Q: What is the target, and where does the binder sit? These are the sequences.

Target: MSGASLQSALRAGLFACLAQDGTLTGLLGGTHLYDTPPRGQDAPHLVLQTAETRPLLADPQDGFIHDLMLSVFTRGASRDLAVHVAHRAAETLMHGPVTVAGHRLVNLTITSVSSRRLRDARGYQAAFNLRAVTEPSG

Starting minibinder: DELRRMFEALRRNPALARRFIAMAQRIGERILRESSDYEERLKAREILTGAKAFQQSLERGKLGNTAYVILRDVTKDPEVRRELAAEVRRAAAS

This is the structural model for those sequences.
């Protein structure tokens, strides 16, 4: 089972799609898309926070289901900025295209969106959950 | 399992599968036309992207387990589920 390699390919496809959206990168102030964000990143940025990959109906030969959470972090007084950026990112991913090397992305949907104030009260997090269904190319 | 039986009916009958796709598209498009609520529009987009993915699977000649999972996701919407069940019942009575 090569779920980790598949997750890397999925992450790369998602980030490539997001990076091509000039409105989104403008809102982020650059291509601030991270697996592991730099310490002290004060600019708006997007993080792939969690990823779970499992075989479709317990048979990996048919494909995989991926449940992911992406988060936008902002510093400032407005929850609305974080939510707006998250909505733009979700729309960009739904529009696509998202290419997953070695696999076909069969379906990609947004399953939920949430937001919260960060503990230090100087910023916000808006998170959205994705569900992706992939199968081998071929 | 009722959903699995309906899926098998779609597999056996491509015309029925195409009617399901068209019905799901109509429902999703109506919601997007009529609703300004973000959550309702998100569900409508889930229906539409699922219908498109299901259609692509049908066109490739393979309604396999990925298509089943897509069907399960799209039929979480009660209207889509009811209309699918009605179409399958109608087809079985012929």
């Amino acid at each position: 089972m090569s779920g980790a390699s598949l997750q890397s390919a999925l992450r790369a496809g998602l980030f490539a799609c997001l990076a091509q959206d000039g409105t989104l990168t403008g809102l982020l102030g650059g291509t601030h898309l991270y697996d592991t964000p730099p310490r002290g990143q004060d600019a708006p940025h997007l993080v792939l926070q969690t990823a779970e990959t499992r075989p479709l109906l317990a048979d990996p030969q048919d494909g995989f289901i991926h449940d992911l959470m992406l988060s936008v972090f902002t510093r400032g007084a407005s929850r609305d900025l974080a939510v707006h950026v998250a909505h733009r990112a979700a729309e960009t991913l739904m529009h696509g295209p998202v290419t997953v090397a070695g696999h076909r992305l069969v379906n990609l949907t947004i399953t939920s969106v949430s937001s919260r104030r960060l503990r230090d009260a100087r910023g916000y997090q808006a998170a959205f959950n994705l569900r992706a269904v992939t199968e081998p190319s071929g | 399992d009722e959903l699995r039986r309906m899926f098998e009916a779609l597999r056996r009958n491509p015309a029925l599968a195409r009617r399901f796709i068209a019905m799901a598209q109509r429902i999703g498009e109506r919601i997007l036309r009529e609703s300004s609520d973000y959550e309702e529009r998100l569900k409508a987009r889930e229906i539409l992207t699922g219908a498109k993915a299901f259609q692509q699977s049908l066109e490739r000649g393979k309604l396999g387990n990925t298509a089943y999972v897509i069907l399960r996701d799209v039929t979480k919407d009660p209207e889509v589920r009811r209309e699918l069940a009605a179409e399958v019942r109608r087809a079985a009575a012929s």

A: The target is a DUF3168 domain-containing protein from Alphaproteobacteria. Helices 3 and 4 of the 94-residue binder cover a site spanning the target helix around His87 and Met94, the strands bearing Val106 and Val133, and a loop at Leu56. Every structure and every verdict on binding here comes from computation, not measurement.

Q: How does A53L+T66D fare?

A: Binder Ala53 rests on target Val106 and Asn107, while binder Thr66 touches target Leu56 and Val133 and hydrogen-bonds to Glu135. The variant ranks far worse than the start, with no reliable pose. Leucine may be too bulky, or aspartate may repel target Glu135.

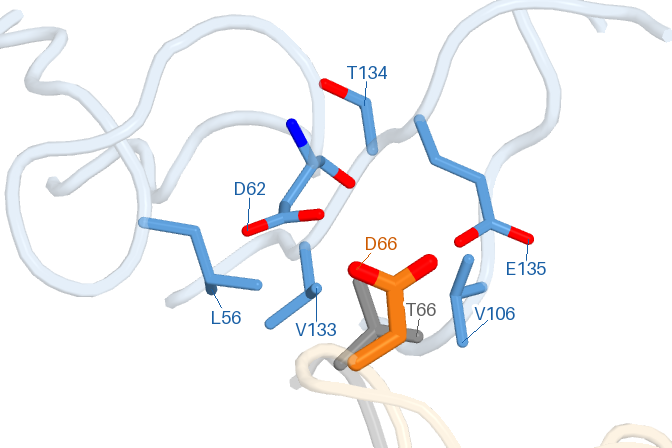
T66D is overlaid on the earlier pose, with the old side chain gray, the new one orange, and target residues including Leu56, Val133 and Glu135 blue. In every panel, a dashed line is a polar contact in that particular model; a bond that most other predictions lack is treated as absent in the text.

Q: What about A44G+I70V?

A: Binder Ala44 has no consistent target contact, and Ile70 lies against target Val106 and Asn107. Predicted binding is stronger, making this the incumbent, the design that further mutations build on. Val70 keeps the Asn107 contact, and binder Thr66 now reaches Val106. A smaller side chain may let helix 4 settle, though the glycine could also contribute.

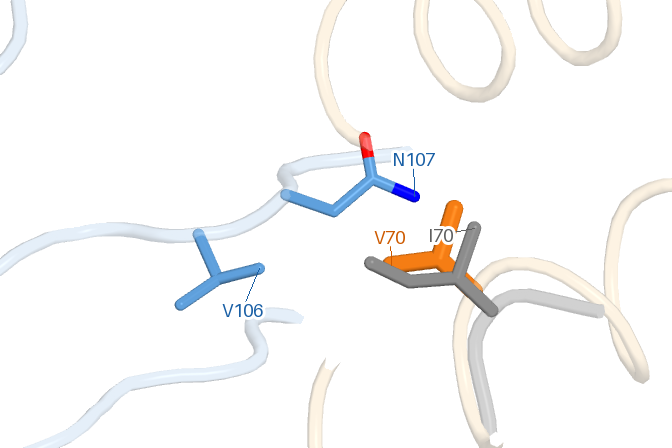
I70V is shown beside target Val106 and Asn107.

Q: And E39M+S57Y?

A: Binder Glu39 grazes target Val113, and binder Ser57 grazes target Val106. Predicted affinity is much lower, and the binder cannot be placed with confidence. Tyrosine may not fit where serine does, but the two effects are not separated.

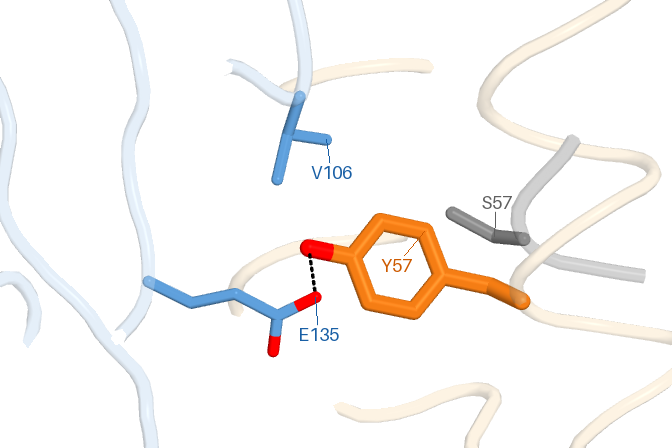
S57Y is shown with target Val106 and Glu135.

Q: What does T66I do alone?

A: Binder Thr66 nestles among target Leu56, Val106 and Val133, hydrogen-bonding to Glu135. This ranks far worse, and no dependable pose emerges. Isoleucine keeps the branching but adds bulk and lacks the hydroxyl, suggesting that threonine's size, hydrogen bond or both matter.

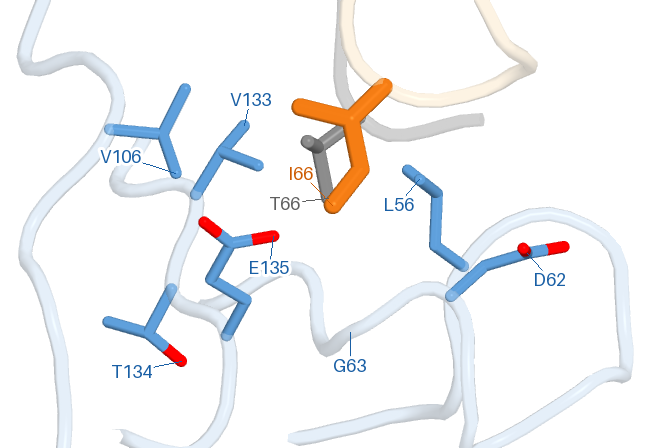
T66I is shown among target Leu56, Val106, Val133 and Glu135.

Q: How about Y38R+L42I?

A: Binder Tyr38 leans on target His87 and Val113, and binder Leu42 on target Met94 and Ile110. Predicted binding is far weaker. Arg38 keeps His87, hydrogen-bonds to target His84 and forms a salt bridge with target Glu91, while Ile42 trades Met94 for Glu91. The new polar contacts probably cannot replace the lost hydrophobic packing.

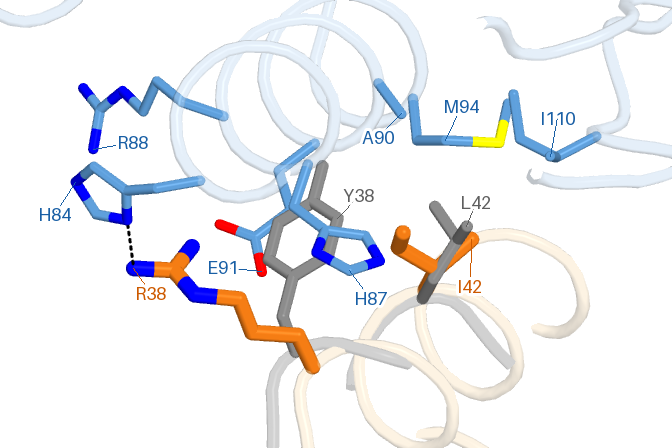
Y38R+L42I is shown near target His84, His87, Glu91, Met94 and Ile110, with the old binder overlaid on the new pose.

Q: What happens with G50S+T66Y?

A: Binder Gly50 just brushes target Asn107, and binder Thr66 has its hydrogen bond to target Glu135. The pair ranks far worse, without a credible pose. A large ring may overfill the threonine's niche, and serine may add crowding.

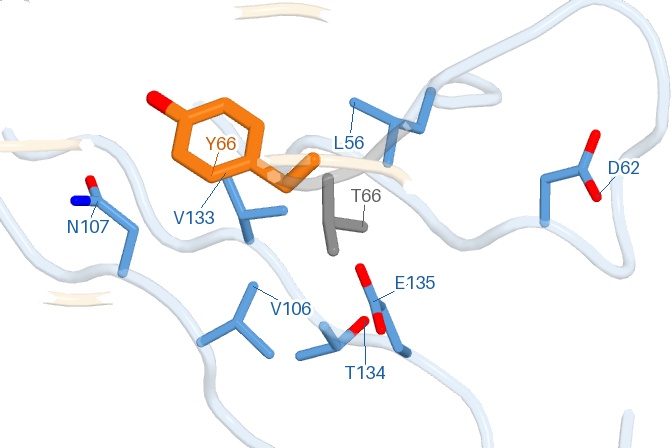
T66Y is shown among target Leu56, Val106, Val133 and Glu135.

Q: And E39W?

A: Binder Glu39 only skims target Val113. With tryptophan, predicted affinity is far lower. The ring packs against Val113, but binder Tyr38 loses that contact, binder Asn65 loses its hydrogen bond to target Asp62, and binder Thr66 packs less on target Glu135. The extra bulk seems to shift the wider interface.

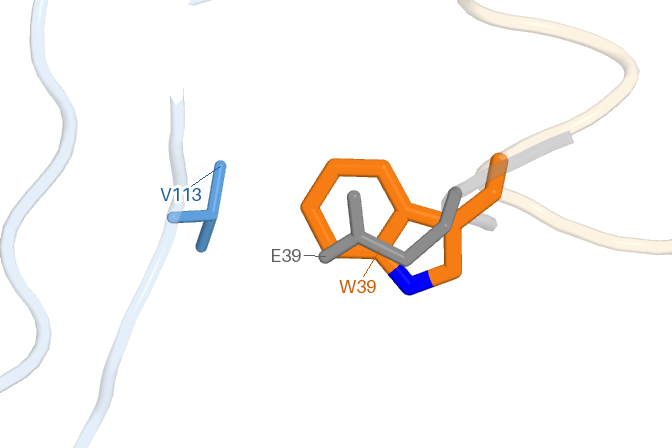
E39W is shown next to target Val113.

Q: Where does R45L+T49S land?

A: Binder Arg45 lies on target Met94, and binder Thr49 lightly touches target Asn107, Leu108 and Thr109. It ranks worse than the incumbent. Leu45 meets target Glu91 instead of Met94, and Ser49 makes only glancing contacts. A hydrocarbon beside a carboxylate is plausibly a poor match, though neither mutation is isolated here.

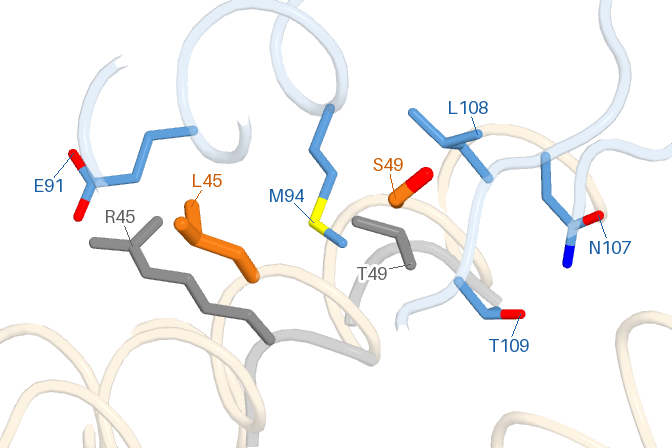
R45L+T49S is shown with target Glu91, Met94, Asn107, Leu108 and Thr109.

Q: What of G50L+R60Y?

A: Binder Gly50 sits just within reach of target Asn107, and binder Arg60 contacts target Arg104 despite their shared charge. Predicted binding is much weaker, and the pose becomes uncertain. Both variants that enlarge Gly50 fare badly, hinting at tight space, but each carries another mutation.

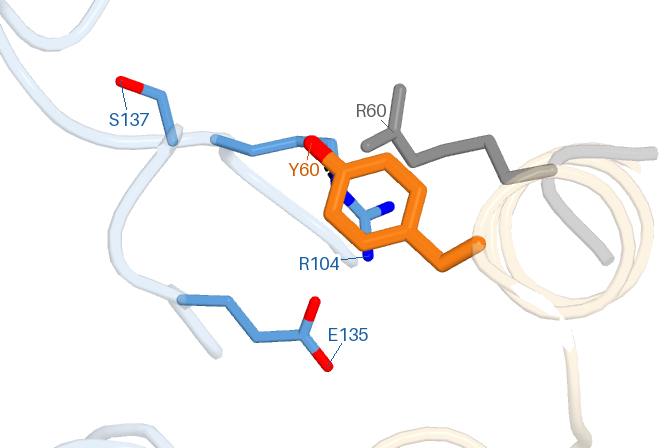
R60Y is shown with target Arg104, Glu135 and Ser137.

Q: How does Y38H+V69L compare?

A: Binder Tyr38 covers target His87 and Val113, and binder Val69 meets target Leu56 and Ile65. The variant ranks far worse. His38 keeps His87 and hydrogen-bonds to target His84 but loses Val113, while Leu69 adds target Val133. Binder Ala53 and Thr66 both lose some packing, so either mutation may disturb how the helices sit.

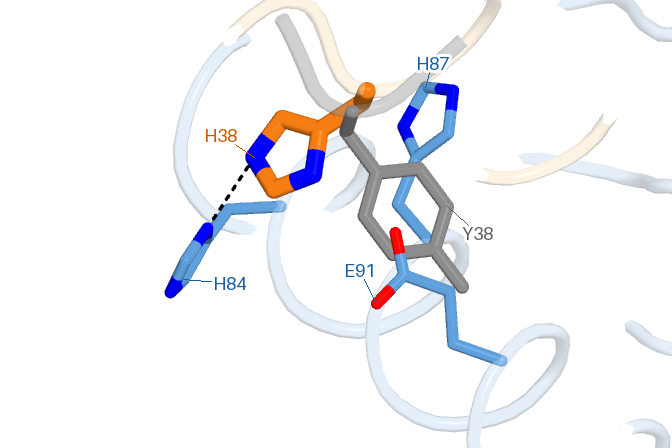
Y38H is shown near target His84, His87 and Glu91, with the old binder overlaid on the new pose.

Q: And E46D+S57E?

A: Binder Glu46 rests against target Thr109, and binder Ser57 scarcely reaches target Val106. Predicted affinity is sharply lower, with no trustworthy pose. Aspartate may be too short, or glutamate unwelcome beside a hydrophobic residue.

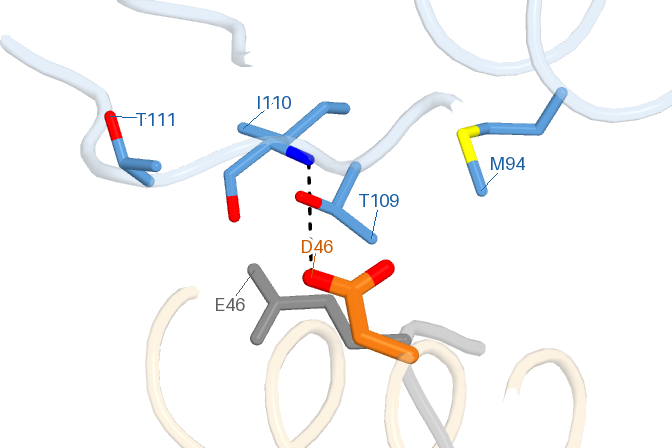
E46D is shown with target Met94, Thr109, Ile110 and Thr111.

Q: What does R45H do?

A: Binder Arg45 contacts target Met94. Predicted binding is weaker with histidine. It keeps Met94 and hydrogen-bonds to target Glu91, but binder Asp73 loses its salt bridge to target Arg131, and binder Ala53 and Thr66 lose some packing. Those distant losses may outweigh the local gain.

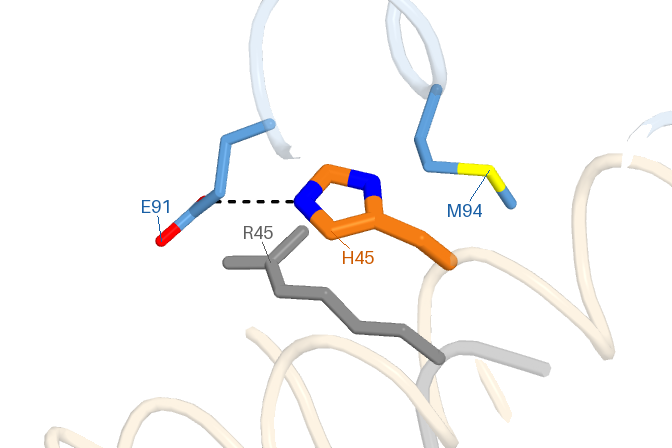
R45H is shown beside target Glu91 and Met94.

Q: What about R45K+E46N?

A: Binder Arg45 and Glu46 touch target Met94 and Thr109, respectively. This variant ranks better and becomes the incumbent. Both contacts survive, while Lys45 adds a salt bridge to target Glu91, Asn46 hydrogen-bonds to the backbone of target Ile110, and binder Glu39 settles onto target Val113. Lysine's flexible, charged chain and asparagine's short amide both appear to suit their partners, so neither gets sole credit.

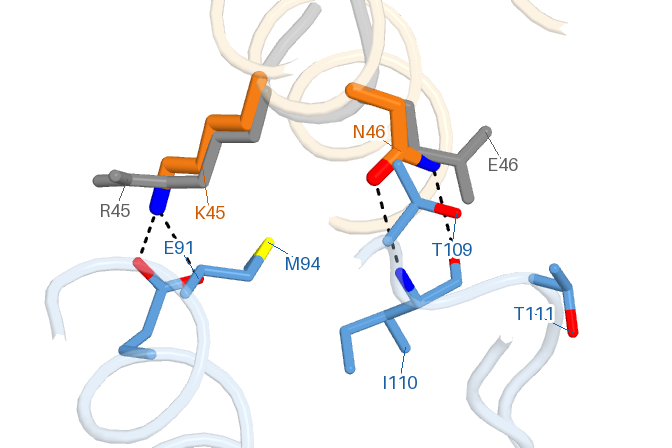
R45K+E46N is shown with target Glu91, Met94, Thr109 and Ile110.

Q: And T49S by itself?

A: Binder Thr49 makes only faint contact with target Asn107, Leu108 and Thr109. Predicted affinity is higher, and the mutation is kept. Ser49 hydrogen-bonds to Asn107 and the Leu108 backbone, although binder Val70 eases off Asn107. Dropping the methyl probably lets the hydroxyl approach the strand. These bonds are absent in R45L+T49S, so the benefit seems to depend on the neighbors.

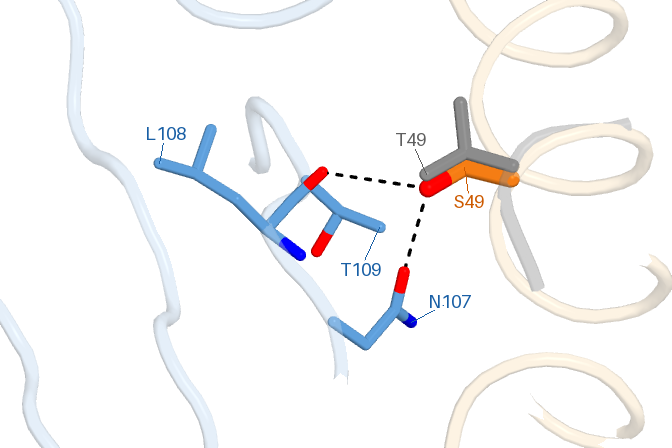
T49S is shown beside target Asn107, Leu108 and Thr109.

Q: How does N46Q+S49Q do?

A: Binder Asn46 bonds to the target backbone at Ile110, and binder Ser49 to target Asn107 and Leu108. Predicted binding is far weaker. The glutamines keep those bonds and both reach target Met94, but binder Glu39, Thr66 and Val69 each lose packing. Longer side chains may prop the binder away from the surface.

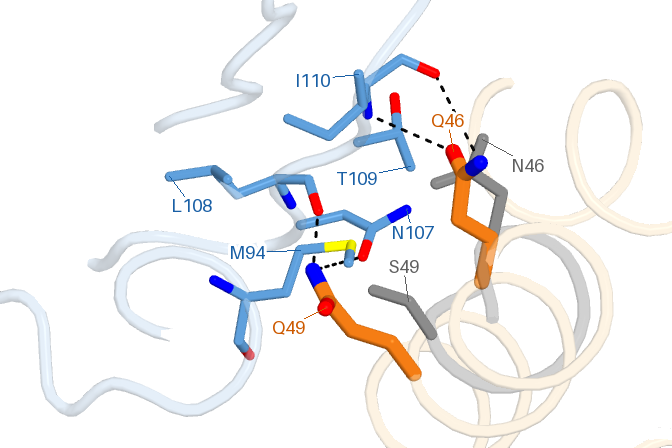
N46Q+S49Q is shown with target Met94 and the strand from Asn107 to Ile110.

Q: And A53M+V70I?

A: Binder Ala53 sits against target Val106 and Asn107, which binder Val70 only brushes. The result ranks far worse. Ile70 packs against both, but Met53 retains only Val106, binder Ser49 loses its bond to Asn107, and binder Val69 leaves target Ile65. Two larger side chains likely crowd one patch.

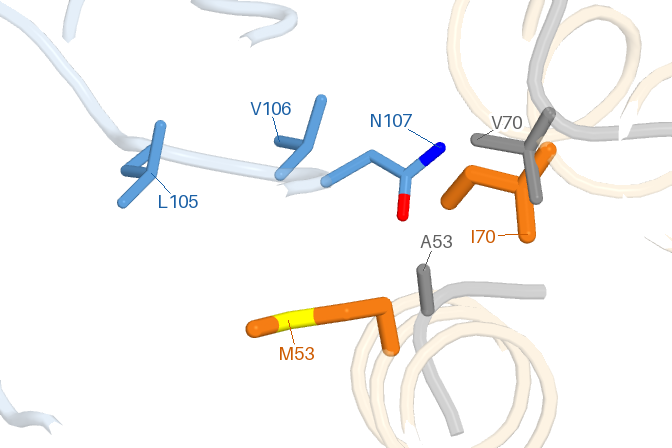
A53M+V70I is shown with target Leu105, Val106 and Asn107.

Q: Which design comes out best overall?

A: The one carrying A44G+R45K+E46N+T49S+I70V. It ranks far better than the start, and its interface is predicted with confidence.

Final sequence: DELRRMFEALRRNPALARRFIAMAQRIGERILRESSDYEERLKGKNILSGAKAFQQSLERGKLGNTAYVVLRDVTKDPEVRRELAAEVRRAAAS

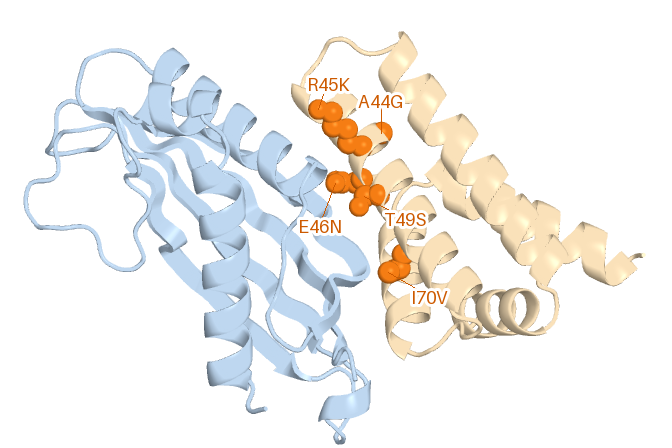
The final complex is shown with the target pale blue, the binder pale orange, and side chains that differ from the start as orange spheres.

Q: So what does this target want from a binder?

A: On binder helix 3, the predictions favor Tyr38 against target His87 and Val113, Leu42 on target Met94 and Ile110, and Lys45 paired with target Glu91. Short polar side chains, binder Asn46 and Ser49, bond to the target strand from Asn107 to Ile110, and small Ala53 fits over target Val106.

On helix 4, they favor Thr66, with its hydroxyl on target Glu135, compact valines at 69 and 70, and Asp73 opposite target Arg131.

They disfavor replacing binder Thr66, tryptophan at 39, and histidine at 45. Variants with added bulk at binder positions 49, 50, 53 or 57 also rank far worse, though that evidence comes from paired mutations. A new local contact seldom improves predicted binding when it unsettles the fit elsewhere.